A binder at this site on the bacterial plasmid stabilization protein faces a mixed chemical problem. The surface is mostly helical, with hydrophobic side chains lying among charges of both signs, and covering it means compensating for the water that any buried charge gives up.

Target sequence: MLKIVRPDSYIKRELKFFKKHSELIDQYSKALKLLSINPHHRSLRLHAIKTKQCHSISINMQYRVLLTLRLMNDGKIVLIDIGNHDVYLN

The starting binder is an antibody Fv: VH: QVQLVQSGAEVKKPGASVKVSCKGSGYNKVVVSIHWVRQAPGQRLEWIGEIDLHDSKTKYNQKFKGRVTLTVDISASTAYMELSSLRSEDTAVYYCARHDQKTDSLIWGQGTLVTVSS VL: DVVMTQSPLSLPVTPGEPASISCRSSQSLVDDDGDIYLNWYLQKPGQSPQLLIYGASNRFSGVPDRFSGSGSGTDFTLKISRVEAEDVGVYYCMQGLEKPHTFGQGTKVEIK

Predicted starting complex, target first:
């Protein structure tokens, strides 16, 4: 299993996101578990973000929620940001 | 709805330790953190610290640093607070509370009275 | 640490009359996005605290509409439009912006 790292900066963004979208917590939990097992699973829809040297996954296709992350060579996944598909990160 | 159930009242001597448990449900889901707060008789509420249920990261009020340890057992859906080197001024009701993401607020357990006396 | 100051500390009220509780913080509780980190809790006799108001002005589910919160920055107010017997207890404001999170001294509301 890959280790998922949630830095303090990400936790702050996570808190703000779930203030507005608490109904997505179960889907998010499932996505993180799947990410730790197989980040290339088709339901995650992993995409590279060339300009930021990181990746994104979809948490839920219905609400177009994106989670951005960095895949590390040491078997770690560092979470960077979370947000709606329409309000993708800078 | 998550309900937090704490262990029963404790009577301890100065210098001893106490470990209070806080059992809930859904700890294997994304519950951001469990917080601990105490209320000594006639005193305001004091935040002791928090433990993040995803990665077990802790943050402590510096007032309690070195004497308090927060832990969690995810499989048992139980969080723990251990306070060591007890003094009479540690006599208080100790609360656990779940952080609620929707309201960014605390949902409290029933409290555990810890009495420290000779 | 952020200092939270409530007034009054004791508030005897005749049933059916309004009550107002002030809470002041030593620094702004508003972040860069405009979110306000001020919550109100009621601790009824013999019970644990329960959430009344979050984000300064939002009533928690099941809280009667006689409770209202207002304020921003450093000055906050909780109002009860008509106090009922079940509203007796100690009211606390809490800031959640900075750690350690801190509470006001409490305001004891009681029927006179």
């Amino acid at each position: 299993m890959l280790k998922i790292v949630r830095p303090d900066s990400y936790i702050k963004r996570e808190l703000k996101f779930f203030k507005k979208h608490s109904e997505l917590i179960d889907q998010y939990s499932k996505a993180l578990k799947l990410l730790s097992i197989n980040p290339h699973h088709r339901s995650l829809r992993l995409h590279a973000i060339k300009t930021k040297q990181c990746h994104s996954i979809s948490i839920n296709m219905q609400y177009r929620v994106l989670l951005t992350l960095r895949l590390m060579n040491d078997g770690k996944i560092v979470l960077i940001d979370i947000g709606n598909h329409d309000v993708y990160l800078n | 709805q998550v309900q937090l159930v704490q262990s029963g009242a404790e009577v301890k001597k100065p210098g001893a330790s106490v470990k209070v448990s806080c059992k809930g449900s859904g700890y294997n889901k994304v519950v951001v953190s469990i917080h601990w707060v105490r209320q000594a008789p006639g005193q305001r509420l004091e935040w002791i610290g928090e433990i993040d249920l995803h990665d077990s990261k802790t943050k402590y009020n510096q007032k309690f640093k070195g004497r308090v340890t927060l832990t969690v057992d995810i499989s048992a859906s139980t969080a723990y607070m251990e306070l060591s080197s007890l003094r009479s001024e540690d006599t208080a009701v100790y609360y656990c509370a779940r952080h609620d993401q929707k309201t960014d607020s605390l949902i409290w357990g029933q409290g555990t009275l810890v009495t420290v006396s000779s | 640490d952020v200092v939270m100051t409530q007034s009054p500390l004791s508030l005897p009220v005749t049933p059916g009359e309004p009550a107002s509780i002030s809470c002041r913080s030593s620094q702004s509780l508003v972040d860069d996005d405009g979110d306000i980190y001020l919550n109100w809790y009621l601790q009824k006799p013999g019970q644990s605290p329960q959430l009344l108001i979050y984000g300064a002005s939002n009533r928690f589910s099941g809280v009667p509409d006689r409770f209202s919160g207002s304020g921003s920055g450093t000055d906050f107010t909780l109002k009860i439009s008509r106090v009922e017997a079940e509203d007796v207890g100690v009211y606390y404001c809490m800031q959640g912006l900075e750690k350690p999170h801190t509470f006001g001294q409490g305001t004891k509301v009681e029927i006179k």

Nothing here is measured in a lab: all structures and outcomes are computed predictions. Binder residues carry H: for the heavy chain or L: for the light chain, and target residues have no prefix. Numbering runs sequentially along each chain, not by an antibody scheme. Each round is compared with the working design, the best so far.

## Round 1

H:Asp104 and L:Asp31 form salt bridges with the target's Lys19 and Lys16, respectively. Does a variant with H:Asp104 to Glu and L:Asp31 to Gln bind less well than the starting design?

Prediction: Yes, far less well, with no reliable binding pose. The longer acid or the missing charge could be responsible, and this round cannot separate them.

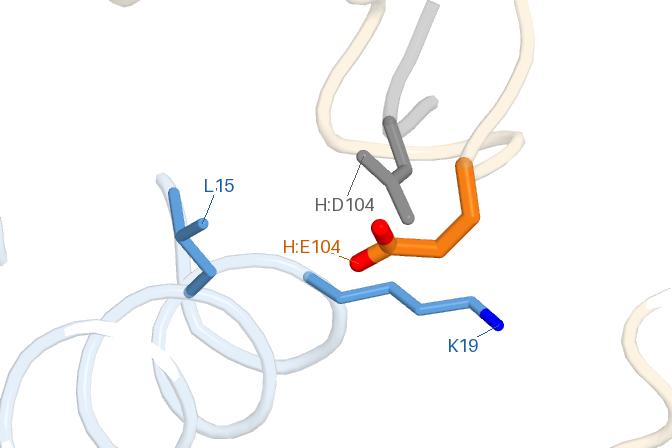
H:Asp104 to Glu is shown with Leu15 and Lys19, with the old side chain gray, the new one orange and target residues blue. Each close-up shows one of several predicted models, with close polar atoms joined by dashes; the text goes by what most predictions agree on, which may be fewer bonds.

## Round 2

L:Asp35, in CDR-L1, also pairs with Lys16. Does L:Asp35 to Lys make a better binder?

Prediction: No, a far worse one, which cannot be placed on the target with confidence. A positive charge facing Lys16 probably turns attraction into repulsion.

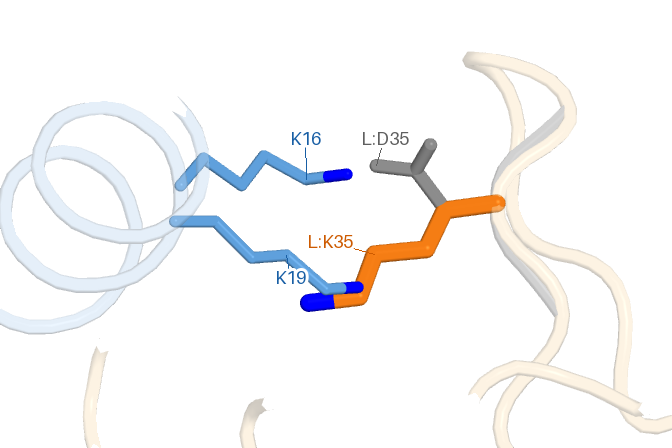
L:Asp35 to Lys is overlaid on the earlier design's pose, with Lys16 and Lys19.

## Round 3

H:Lys102 rests against Ser22, and L:Asp33 forms a salt bridge with Lys16. In which direction do H:Lys102 to Leu and L:Asp33 to Gln push binding?

Prediction: Steeply downward, leaving no dependable pose. Both replacements remove a charge at the interface, and either or both could cause the loss.

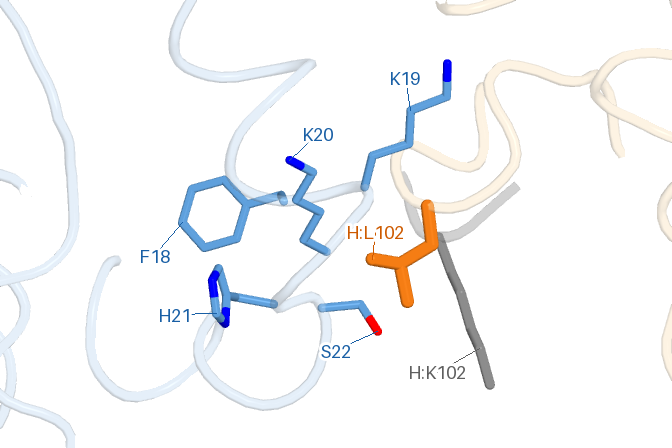
H:Lys102 to Leu is overlaid on the earlier design's pose, with Phe18, Lys19 and Ser22.

## Round 4

H:Gln101, in CDR-H3, lies against Phe18 and Ile25. What is the expected effect of H:Gln101 to Val?

Prediction: Greatly enhanced binding, and the replacement enters the working design. Valine contacts Leu15 and Phe18, while H:Lys102 loses its packing against Ser22 and H:Asp104 lets go of Lys19. A compact hydrocarbon probably suits this nonpolar patch so much better than a polar amide that those losses are affordable.

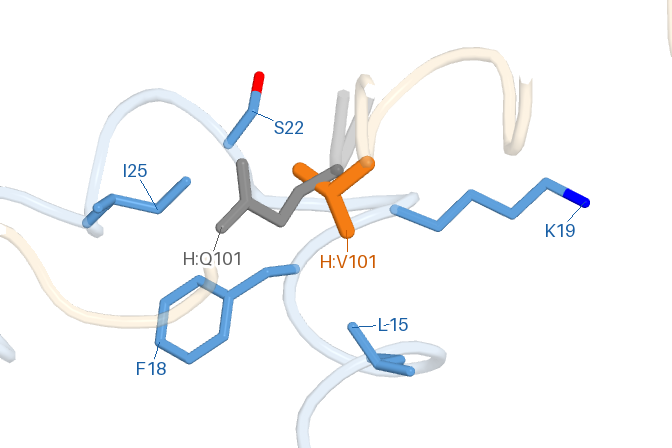
H:Gln101 to Val is shown with Leu15, Phe18 and Ile25.

## Round 5

H:His99, in the same loop, only grazes Leu15. Does the H:His99 to Asn variant bind less well than the working design?

Prediction: No, about as well, and histidine stays. Asparagine also grazes Leu15, suggesting that neither side chain contributes much. Contacts from H:Val31 to Tyr28, H:Val101 to Leu15 and L:Tyr37 to Lys16 disappear without evident cost.

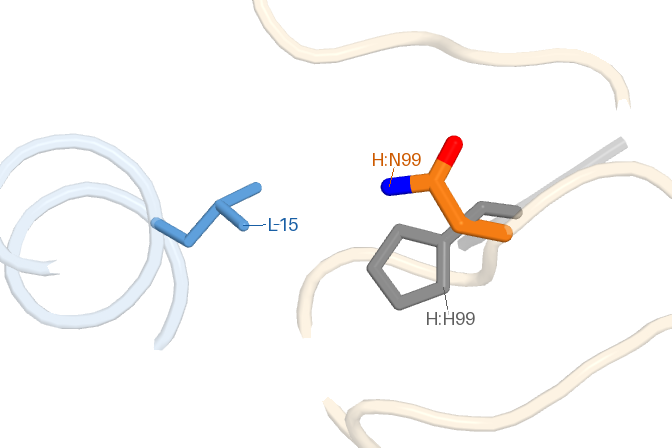
H:His99 to Asn is shown with Leu15.

## Round 6

L:Asp31 offers its carboxylate to Lys16. Does L:Asp31 to Ser improve the binder?

Prediction: No, it makes it worse. Serine finds no lasting contact, and Lys16 also loses its bonds to L:Asp35 and L:Tyr37. L:Asp35 turns to Lys19, and H:Val30 gains contact with Leu32 and a backbone hydrogen bond to Ser29, but these apparently cannot offset the disrupted network around Lys16.

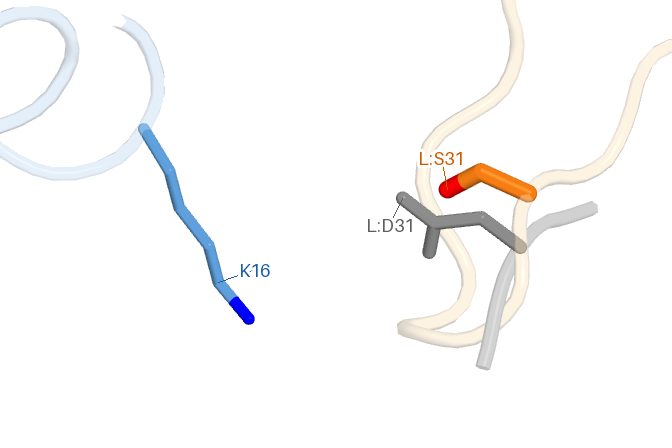
L:Asp31 to Ser is shown with Lys16.

## Round 7

L:Asp33 sits against Lys16 and pairs with its charge. Which way does L:Asp33 to Lys move binding?

Prediction: Downward. The new lysine only brushes Lys16. The likely cost is a lost salt bridge, compounded by bringing like charges together.

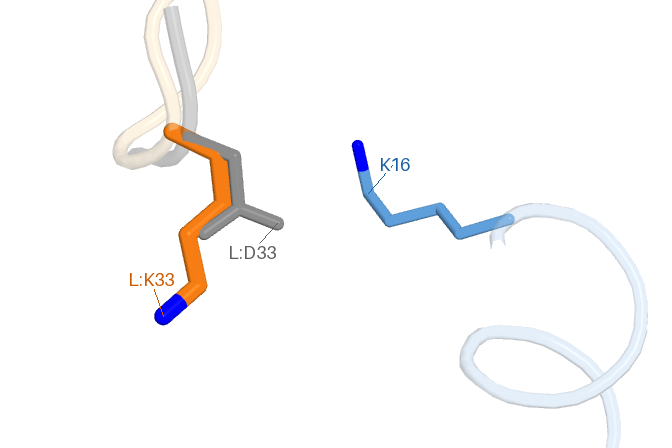
L:Asp33 to Lys is shown with Lys16.

## Round 8

H:Lys59, in CDR-H2, forms a salt bridge with Asp8. What should H:Lys59 to Asp do to binding?

Prediction: Diminish it. The aspartate has no stable partner on the target. This spot presents an acid, so it probably calls for a positive charge on the binder, the reverse of the arrangement at Lys16.

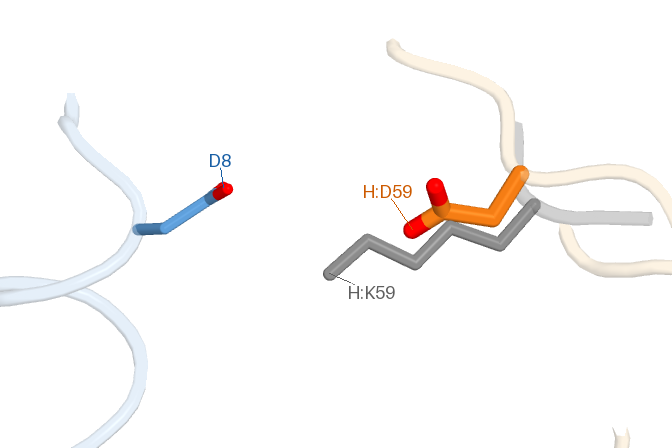
H:Lys59 to Asp is shown with Asp8.

## Round 9

H:Val31 nestles among Glu14, Phe18, Ile25 and Tyr28, while H:His54 lies against Arg6 and hydrogen-bonds to it. Do H:Val31 to Phe and H:His54 to Glu together weaken binding?

Prediction: Yes, greatly. Phenylalanine adds contact with Leu15. Glutamate forms a salt bridge with Arg6 but sits near the similarly charged Glu14, and H:Asp55 loses its own bridge to Arg6. Repulsion, crowding by the larger ring, or both may outweigh the new contacts.

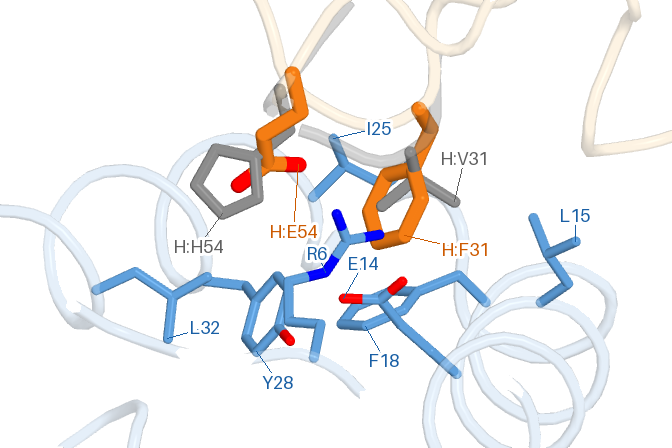
H:Val31 to Phe and H:His54 to Glu are shown with Arg6, Glu14, Leu15, Phe18 and Tyr28.

## Round 10

In the working design, H:Lys102 only skims Lys19 and Ser22. Does H:Lys102 to Trp make a better binder?

Prediction: No, a far worse one, with no trustworthy pose. The bulky ring may not fit or may reshape CDR-H3, but the lysine's light contacts do not explain so large a loss.

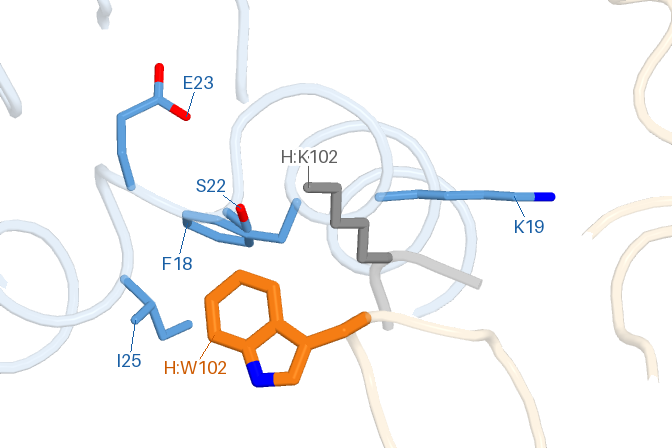
H:Lys102 to Trp is shown with Phe18, Lys19, Ser22 and Glu23.

## Round 11

H:Lys102 thus remains at the edge of Lys19 and Ser22. In which direction does H:Lys102 to Asp push binding?

Prediction: Downward. Aspartate gains a hydrogen bond to Ser22, but neighbouring H:Val101 loses Leu15. Since every replacement tried here belongs to a poorer variant, the lysine may help indirectly, perhaps by supporting the loop's shape.

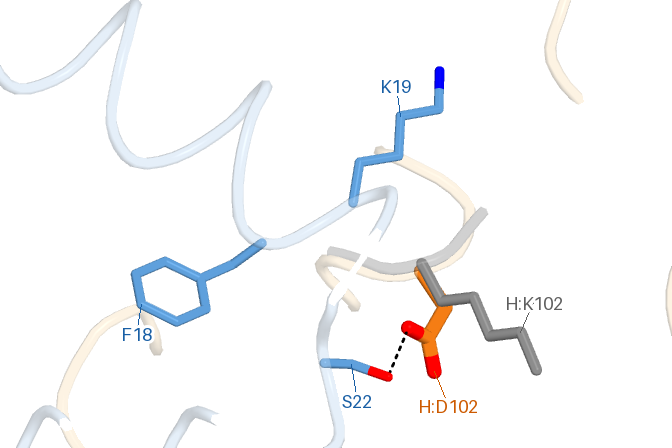
H:Lys102 to Asp is shown with Phe18, Lys19 and Ser22.

## Round 12

L:Asp35 still forms its salt bridge with Lys16. What is the expected effect of L:Asp35 to Glu?

Prediction: Essentially none, so aspartate stays. The longer acid pairs with Lys19 instead, and L:Tyr37 loses its hydrogen bond to Lys16. Set beside the lysine variant in round 2, this suggests that charge matters more here than length or exact partner.

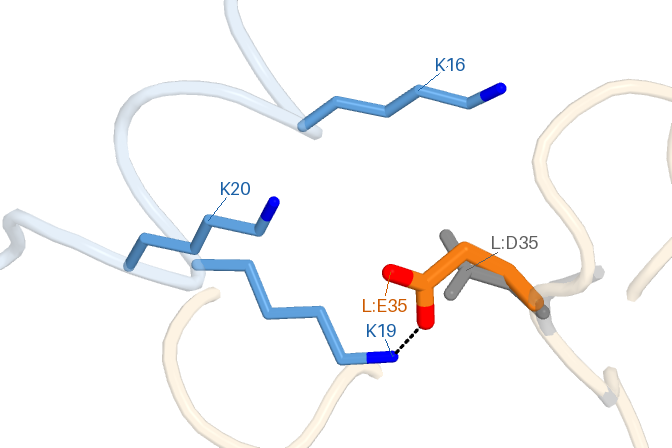
L:Asp35 to Glu is shown with Lys16, Lys19 and Lys20.

## Round 13

H:Lys29, in CDR-H1, forms a salt bridge with Asp26. Does the H:Lys29 to Phe variant bind less well?

Prediction: Yes, less well. The ring makes no persistent contact with the target, so the binder seems to give up a charge pair and receive no packing in return.

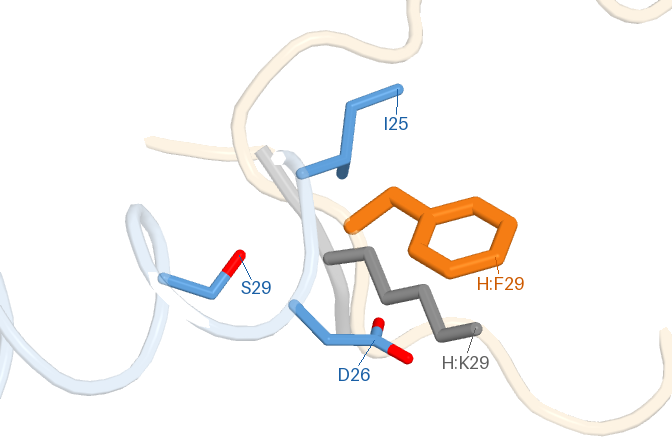
H:Lys29 to Phe is shown with Ile25, Asp26 and Ser29.

## Round 14

H:Ser33, further along CDR-H1, has no consistent contact with the target. Does H:Ser33 to Phe make a better binder?

Prediction: Yes, and the replacement joins the working design. The ring reaches Ile11 and Leu15, although H:Val101 loses its contact with Leu15. Phenylalanine probably covers hydrophobic surface that the small, polar serine cannot reach.

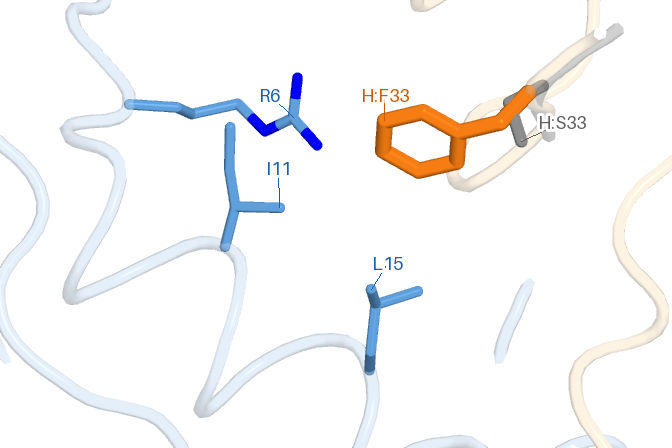
H:Ser33 to Phe is shown with Arg6, Ile11 and Leu15.

## Round 15

L:Asp31 remains paired with Lys16. Which way does L:Asp31 to Leu push binding?

Prediction: Downward. Leucine does not settle against the target, and the hydrogen bond from L:Tyr37 to Lys16 is lost. With polar serine and nonpolar leucine both falling short, as the variant carrying glutamine does, the negative charge appears to be what counts.

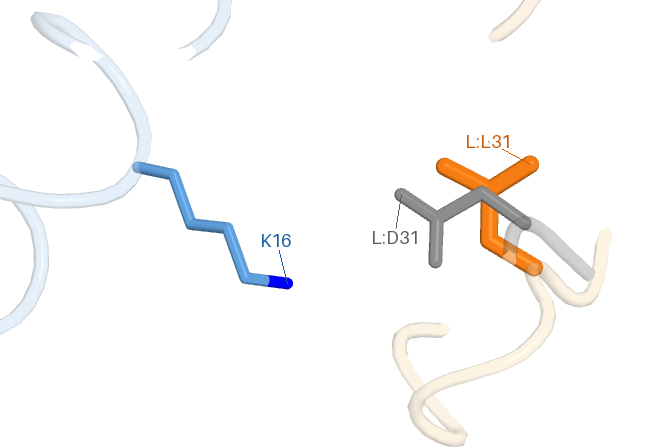
L:Asp31 to Leu is shown with Lys16.

## Round 16

H:Phe33 lies against Ile11 and Leu15. How is H:Phe33 to Met expected to affect binding?

Prediction: Binding diminishes. Methionine loses Ile11 and only just reaches Leu15. Hydrophobicity alone seems insufficient, and a broad, rigid ring probably fills the space better than a flexible chain.

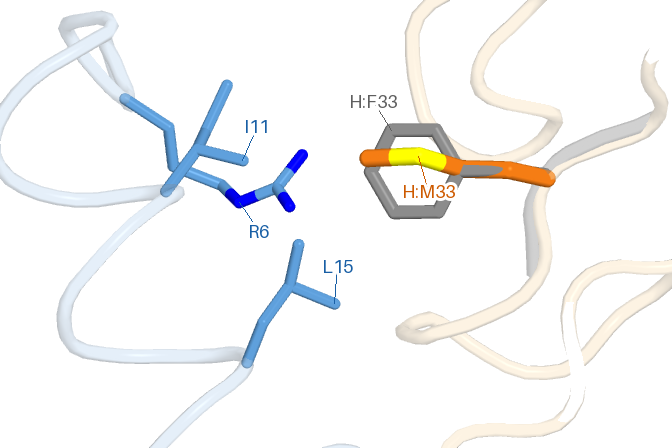
H:Phe33 to Met is shown with Arg6, Ile11 and Leu15.

## Round 17

In CDR-H2, H:His54 rests on Arg6 and H:Lys57 forms a salt bridge with Asp8. Does a variant with H:His54 to Phe and H:Lys57 to Glu bind less well?

Prediction: No, it binds better, and both replacements are carried forward. Phenylalanine keeps the Arg6 contact and adds Ile4, while glutamate has no regular partner on the target. The extra packing may outweigh the lost bridge, but neither replacement is tested alone, so the gain belongs to the pair.

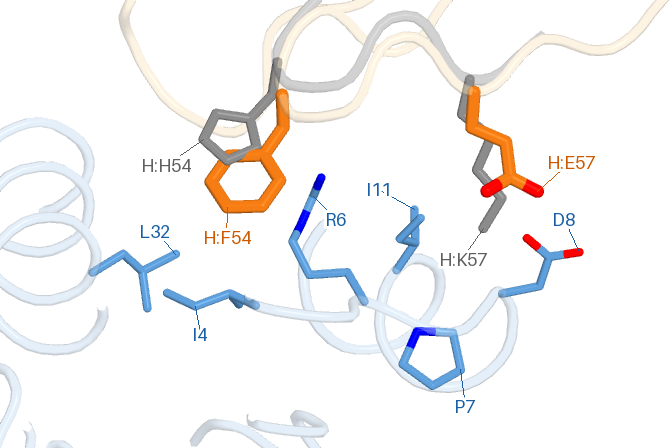
H:His54 to Phe and H:Lys57 to Glu are shown with Ile4, Arg6 and Asp8.

## Which design is best overall?

The working design after round 17 carries H:Ser33 to Phe, H:His54 to Phe, H:Lys57 to Glu and H:Gln101 to Val. It is predicted to bind far better than the start, with a confidently modelled interface.

Final sequence: VH: QVQLVQSGAEVKKPGASVKVSCKGSGYNKVVVFIHWVRQAPGQRLEWIGEIDLFDSETKYNQKFKGRVTLTVDISASTAYMELSSLRSEDTAVYYCARHDVKTDSLIWGQGTLVTVSS VL: DVVMTQSPLSLPVTPGEPASISCRSSQSLVDDDGDIYLNWYLQKPGQSPQLLIYGASNRFSGVPDRFSGSGSGTDFTLKISRVEAEDVGVYYCMQGLEKPHTFGQGTKVEIK

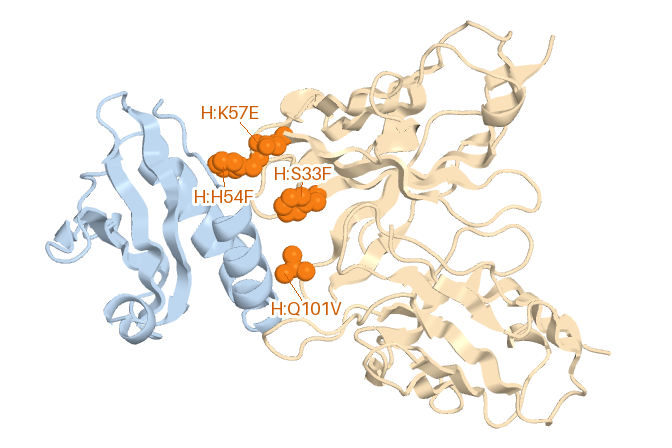
The final complex is shown with the target pale blue, the binder pale orange and side chains that differ from the start as orange spheres.

## What does this target want from a binder?

The predictions favor well-fitted nonpolar side chains on the target's hydrophobic face: a compact H:Val101 against Phe18 and an aromatic H:Phe33 against Ile11. H:Val30 and H:Val31 extend the packing around Tyr28, and H:Phe54 covers Ile4 and Arg6, though their individual contributions are not isolated.

Around that face, they favor complementary charges. Lys16 is met by L:Asp31, L:Asp33 and L:Asp35, the last of which can also be glutamate, and by a hydrogen bond from L:Tyr37. H:Lys29 and H:Lys59 answer Asp26 and Asp8, and H:Asp52 pairs with Arg6.

They argue against removing or reversing the charges in CDR-L1 or at H:Lys29 and H:Lys59, and against placing bulk or an acid at H:Lys102. An added polar contact does not guarantee better predicted binding, and a new ring looks most promising where uncovered hydrophobic surface lies within reach.